Substitutions in an antibody Fv modelled against an Imm45 family immunity protein

The target is an Imm45 family immunity protein from Gammaproteobacteria: MKKLIDHPEGFASHGTILRFPAEWPYEDIVDMMLISIPDGDSEFGLVVTTGHKAGLILVKLPGECESPFGRGVRHEWLISNWDKWIYPECNASDVHFMENYPPASSERGRTT

The starting Fv, numbered sequentially along each chain, is: VH: QVQLVQSGAEVKKPGSSVKVSCKASGYISIRQVISWVRQAPGQGLEYLGYILLRNGDTNYNEKFKGRVTITADKSTSTAYMELSSLRSEDTAVYYCARSLYYFGDITGMKVWGQGTMVTVSS VL: DVVMTQSPLSLPVTLGQPASISCRSSQSLVHSDGDTLLNWFQQRPGQSPRRLIYKNSKRSSGVPDRFSGSGSGTDFTLKISRVEAEDVGVYYCMQNLQLPLTFGQGTKLEIK

Structure prediction before any mutation:
Amino acid sequence: MKKLIDHPEGFASHGTILRFPAEWPYEDIVDMMLISIPDGDSEFGLVVTTGHKAGLILVKLPGECESPFGRGVRHEWLISNWDKWIYPECNASDVHFMENYPPASSERGRTT
Amino acid sequence: QVQLVQSGAEVKKPGSSVKVSCKASGYISIRQVISWVRQAPGQGLEYLGYILLRNGDTNYNEKFKGRVTITADKSTSTAYMELSSLRSEDTAVYYCARSLYYFGDITGMKVWGQGTMVTVSS
Amino acid sequence: DVVMTQSPLSLPVTLGQPASISCRSSQSLVHSDGDTLLNWFQQRPGQSPRRLIYKNSKRSSGVPDRFSGSGSGTDFTLKISRVEAEDVGVYYCMQNLQLPLTFGQGTKLEIK
């Protein structure tokens, strides 16, 4: 995974995973996925994908988070707005990301 | 980092009301909960209630129900606690503290204001 | 309401020696996610409380490792492995499983 702050000019599309250290009610490490919110115009939200809060929508992100040319959510917006919109209990410098979860393995039943 | 700055000390007569403010500064989370806790001289900590700044939802300790009112001004990120029908027993330091709200769960009070001394004397 | 009971209420300790503070709750503090929602606070003379421990055993950022929390169910312990002069103050346990939030009565730690 890449550090978010090392890629400030990047963009995040739907399926992007943000991984960061956390406190209760999350586990010590939490993942959130960037999702497309269906409401007529494309807007982005974050859903928790790990632990006891998995499947819950944390937030609908404001329109200002988007690239003006449909490239997704601006990394610089995520970094600058991390505390207000996402998670104030960690620094944006501790956030890692990847473009999506890897495709599922055909080795079903293997313990990791 | 969030800081909580409270209004100054107050001296009040019995039967009156006091309103203490708590302003959150720095980056303010949309999930911020401001809780109120008091401490009488030489005594322990006592929870009064909270408010979720985003939408104004409140919770009150039943012990103070009817006497305590907690409000917020979202535009200034300021919470207020008003205690009415003051008695000498209400003499205490009143603290605000920040928690976060996630899906029905409220985190422990990680960030605290400096405290506001309220003295009730005739 | 969940009643939190601390012992001892006063704890004189020699510098460099260990200290142990007990907290008992009137009901289990185990959340449906399996975590134990017990916090410890330190209040130095003339200061606001400071959170030391959350989730029973997790130290807050910047808290020295000489502080540790343990326990289960309804019995909890805060330990200081070697007491330092700066540890003077009052220690409170608090539960955040149910509203209203409730504190123990406090334990005043003093240097002999």

All structures and outcomes here come from computational prediction, not from measurement.

Round 1 combines VH K110Y with VL H31F/L37V. VH Lys110 forms salt bridges with target Glu23 and Glu89, while VL His31 and Leu37 lie against target Trp24. The predicted effect on binding is strongly negative. The variant cannot be placed reliably on the target, and the loss of two charge pairs is one plausible cause.

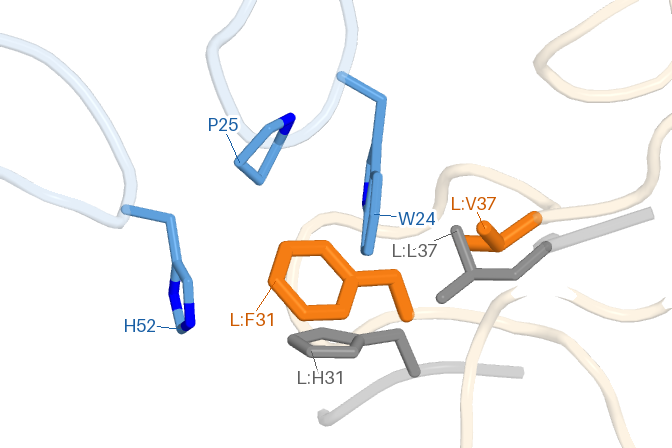
VL H31F/L37V beside target Trp24, Pro25 and His52, with old side chains gray, new ones orange and target residues blue. Here and below, any dashes link polar atoms that lie close in one sampled model; some don't hold up in repeat predictions, and the text doesn't count them.

Round 2 tests VH L100T/D105G with VL L37Q. VH Leu100 contacts target Pro88 and Glu89, VH Asp105 touches target Trp24 and Pro25 and pairs with Lys53, and VL Leu37 meets target Trp24. Predicted affinity falls sharply relative to the running best, still the starting design. No dependable binding mode emerges, perhaps because two nonpolar side chains and a charge disappear together.

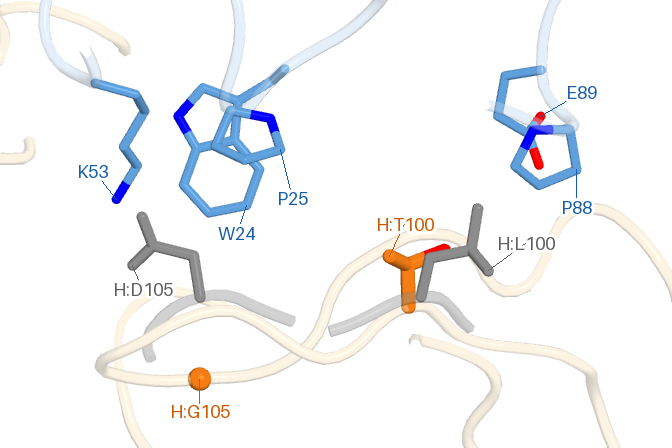
VH L100T/D105G, overlaid on the earlier pose, with target Trp24, Pro25, Lys53, Pro88 and Glu89.

Round 3 joins VH R31V/T107W to VL Y54K. VH Arg31 rests on target Leu58 and hydrogen-bonds to its backbone, VH Thr107 touches target Trp24, and VL Tyr54 touches target Glu23. Against the running best, the variant ranks far lower for predicted binding. Its position is uncertain, but valine cannot supply arginine's side-chain hydrogen bond, and tryptophan may crowd the interface.

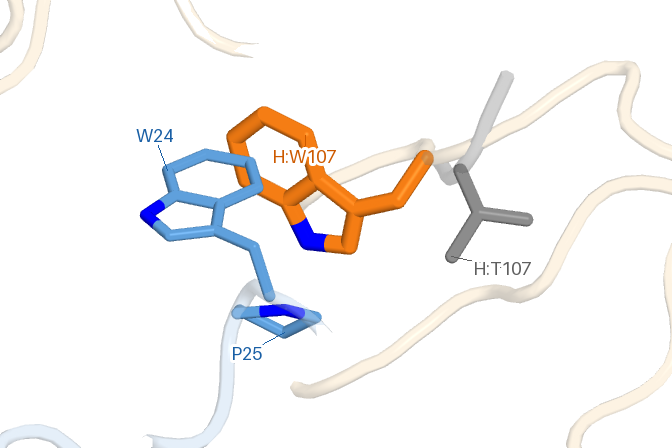
VH T107W beside target Trp24 and Pro25.

Round 4 introduces VH L52I in CDR-H2 and VL L101T in CDR-L3, where neither leucine consistently touches the target. The pair raises predicted affinity and is carried forward. The new residues make no stable target contact either, so contacts do not explain the gain.

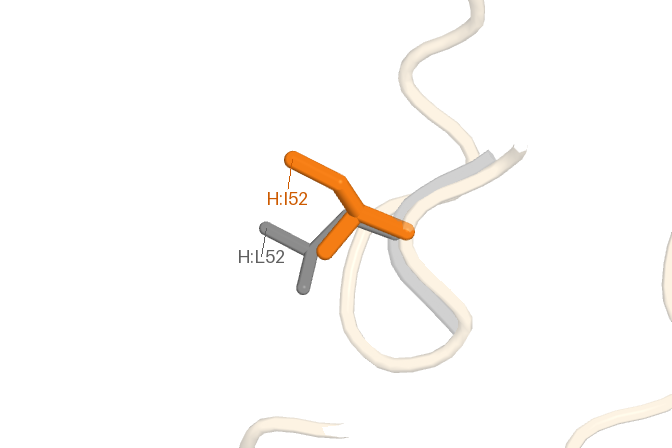
VH L52I, with no target residue close enough to draw.

Round 5 adds VH G108S in CDR-H3 and VL N56V in CDR-L2, again at positions without lasting target contact. Modelled binding is stronger, and this variant becomes the running best. Neither replacement engages the target, so any explanation, such as better-supported loops, is conjecture.

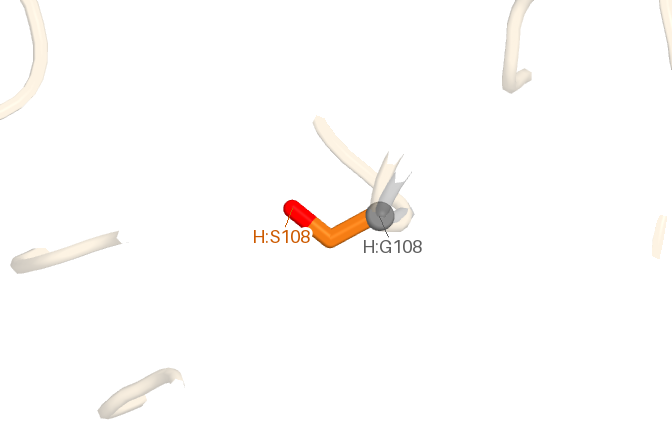
VH G108S, with no target residue within drawing range.

Round 6 pairs VH R98Q with VL Y54F. VH Arg98 forms a salt bridge with target Glu89, and the framework residue VL Tyr54 lies against target Glu23. The computed effect on binding is negative. VL Phe54 preserves its contact whereas VH Gln98 holds none, which suggests that the missing salt bridge is the main cost.

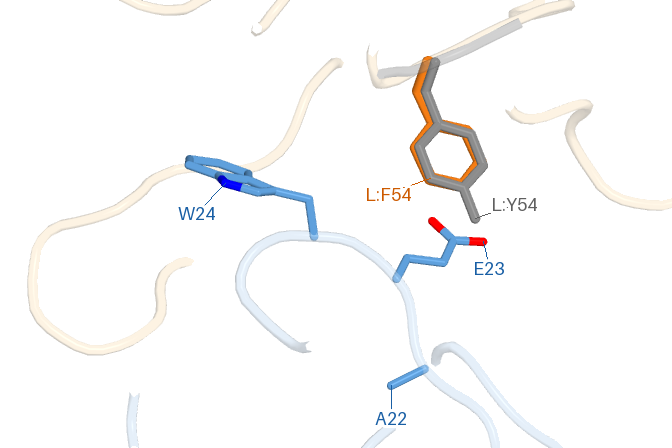
VL Y54F near target Ala22, Glu23 and Trp24.

Round 7 tests VH I28V/D105L. VH Ile28 grazes target Asp83 and Lys84, while VH Asp105 contacts target Trp24, Pro25 and Lys53. Predicted affinity falls relative to the running best. VH Val28 still brushes target Lys84, and VH Leu105 retains target Trp24 and Pro25 but cannot pair with Lys53, a likely source of the decline. VL Lys55 also loses contact with target Trp24.

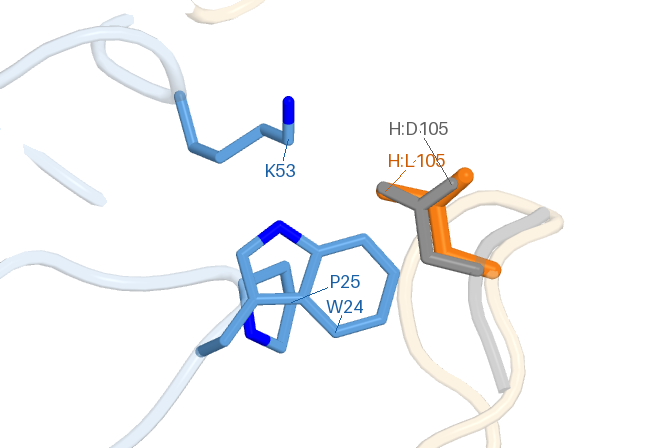
VH D105L with target Trp24, Pro25 and Lys53.

Round 8 combines VH D105M/T107L with VL K55W. All three original residues touch target Trp24, and the aspartate also meets target Pro25 and Lys53. The variant ranks far below the running best for predicted binding. It has no well-defined placement, possibly because bulk accumulates around target Trp24 just as the salt bridge is removed.

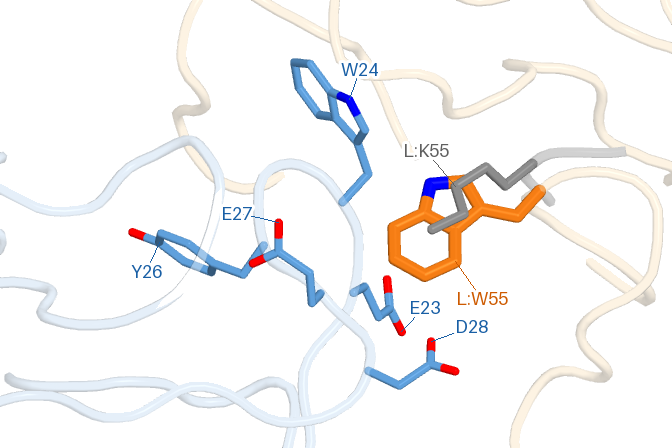
VL K55W near target Glu23, Trp24, Tyr26, Glu27 and Asp28.

Round 9 introduces VH R31N/D105Y, replacing the hydrogen-bond partner of target Leu58 and the salt-bridge partner of target Lys53. This greatly lowers predicted affinity. VH Asn31 scarcely reaches target Leu58, and VH Tyr105 touches target Trp24, Pro25 and Lys53 without a charge pair. VH Tyr102 also loses target Tyr26, and VH Phe103 loses target Lys53, suggesting that the disturbance spreads through CDR-H3.

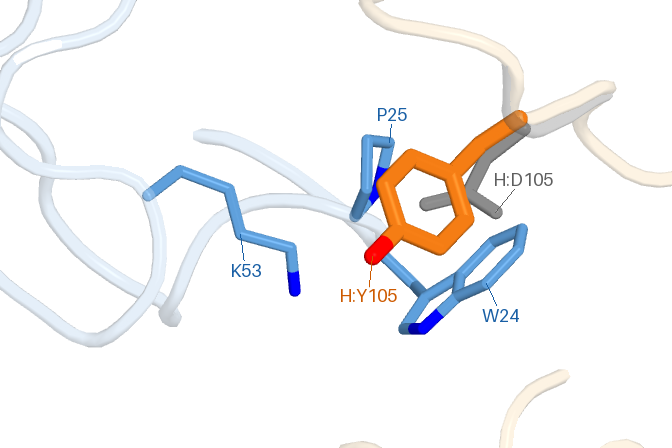
VH D105Y with target Trp24, Pro25 and Lys53.

Round 10 tests VH R54K/T107P. VH Arg54 has no consistent target partner, while VH Thr107 rests on target Trp24. Modelled binding is weaker. Neither new residue holds a target contact, and proline may reshape CDR-H3. VH Tyr102 trades target Tyr26 for Trp24, VH Arg98 loses target Glu89, and VH Ser29 leaves target Pro88. VH Tyr27 picks up target Pro88 and a hydrogen bond to Glu89, apparently insufficient compensation.

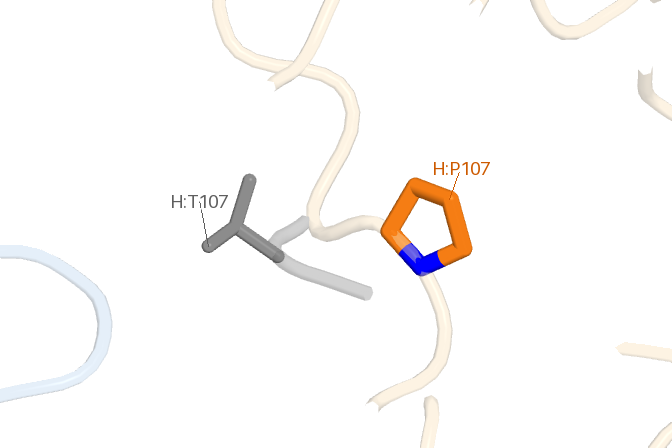
VH T107P, with the old binder overlaid on the new pose and no target residue near enough to draw.

Round 11 combines VH Q32L/Y101V with VL N96M. Neither VH residue steadily contacts the target, and VL Asn96 only grazes target Trp24. The predicted effect on binding is positive, and all three substitutions enter the running best. VL Met96 settles against target Trp24, while VL Lys55 exchanges that residue for a salt bridge with target Asp28. Flexible, nonpolar methionine plausibly suits the indole ring, although the VH replacements, still without stable contacts, may contribute indirectly.

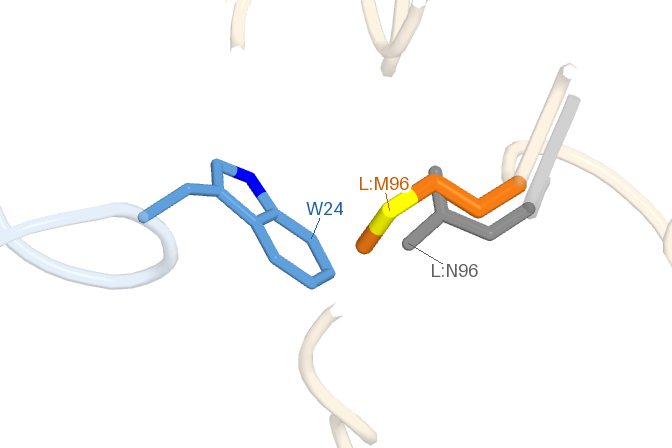
VL N96M beside target Trp24.

Round 12 joins VH L32R to VL S60D/M96N. Of the original residues, only VL Met96 has a steady partner, target Trp24. Predicted affinity falls relative to the running best. VL Asn96 makes only glancing contact with that ring, and VL Asp60 brings a negative charge close to target Glu23, so both may be costly. VH Arg32 finds no partner, while VH Gln1 gains a hydrogen bond to target Asn91.

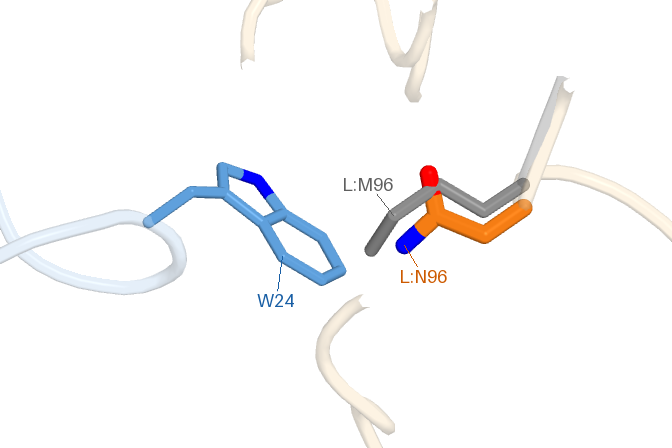
VL M96N beside target Trp24.

Round 13 tests VH S29H/I30P in CDR-H1. VH Ser29 touches target Pro88, and VH Ile30 lies against target Lys84 and Trp85, sharing a backbone hydrogen bond with the former. Against the running best, the variant ranks lower for predicted binding. VH His29 contacts target Lys84 and Pro88, but VH Pro30 only skims that lysine. Proline lacks an amide hydrogen and constrains the backbone, which may explain the lost bond and packing.

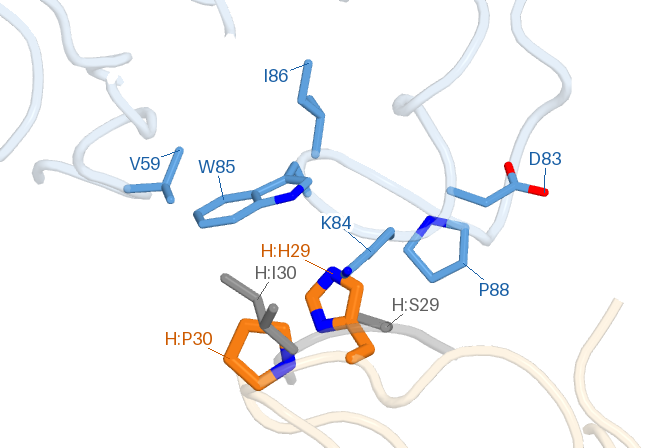
VH S29H/I30P with target Val59, Asp83, Lys84, Trp85, Ile86 and Pro88.

Round 14 introduces VH R31M/T107Y. VH Arg31 bonds to the backbone of target Leu58, while VH Thr107 now only brushes target Trp24 and Pro25. The pair sharply lowers predicted affinity. No reliable complex results, and the likely difficulties resemble those of round 3: a missing hydrogen-bond donor and an oversized ring.

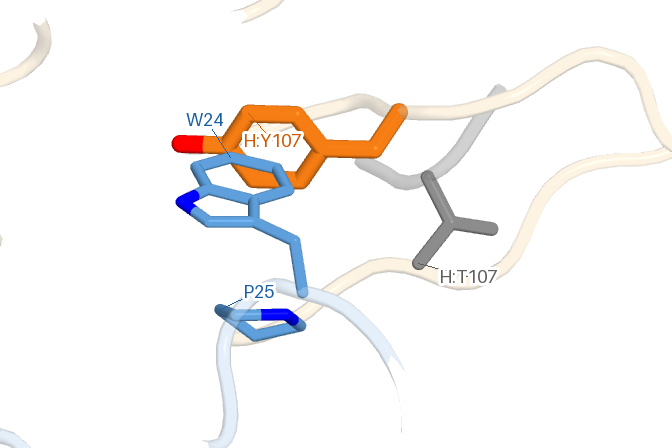
VH T107Y, overlaid on the earlier pose, with target Trp24 and Pro25.

Round 15 tests VL D33N/Y54H. VL Asp33 hydrogen-bonds to target Trp24 and meets target His52 through packing and a backbone hydrogen bond, while VL Tyr54 touches target Glu23. Modelled binding is about the same, and the running best is retained. VL Asn33 loses both hydrogen bonds but still touches target His52, and VL His54 keeps target Glu23. Those bonds may contribute little, unless the two substitutions offset each other.

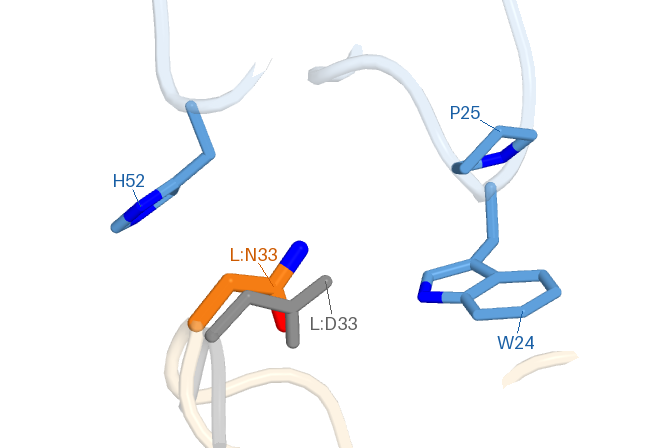
VL D33N with target Trp24, Pro25 and His52.

The best design overall comes from round 11. It carries VH Q32L/L52I/Y101V/G108S and VL N56V/N96M/L101T, has a confidently modelled interface, and ranks far above the start for predicted binding.

Its sequence is: VH: QVQLVQSGAEVKKPGSSVKVSCKASGYISIRLVISWVRQAPGQGLEYLGYIILRNGDTNYNEKFKGRVTITADKSTSTAYMELSSLRSEDTAVYYCARSLVYFGDITSMKVWGQGTMVTVSS VL: DVVMTQSPLSLPVTLGQPASISCRSSQSLVHSDGDTLLNWFQQRPGQSPRRLIYKVSKRSSGVPDRFSGSGSGTDFTLKISRVEAEDVGVYYCMQMLQLPTTFGQGTKLEIK

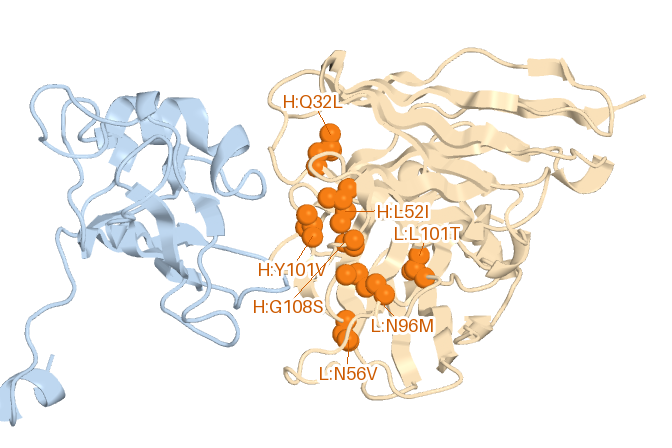
The final complex, with the target pale blue, the binder pale orange and side chains that differ from the start as orange spheres.

The predictions favor an aromatic core flanked by complementary charges. VH Tyr102 and Phe103, neither of them varied, together cover target Pro25, Tyr26, Val48, Lys53, Leu56 to Leu58 and Tyr87. Around them, the preferred design keeps acidic VH Asp105 for target Lys53, basic VH Arg98 and Lys110 for target Glu89, VH Lys110 and VL Arg51 for target Glu23, and VL Lys55 and Lys58 for target Asp28. It also retains a long hydrogen-bond donor, VH Arg31, for the backbone of target Leu58, and nonpolar VH Ile30 and Leu100 for target Trp85 and Pro88, respectively. VL His31, Asp33, Asp35, Leu37 and Met96 surround target Trp24, with methionine apparently a better partner than asparagine at VL 96.

Because substitutions always come in groups, these individual preferences remain inferences. The predictions disfavor variants that remove the VH salt bridges or VH Arg31, place proline at VH 30 or 107, enlarge VH Thr107, or bring an acidic side chain close to target Glu23.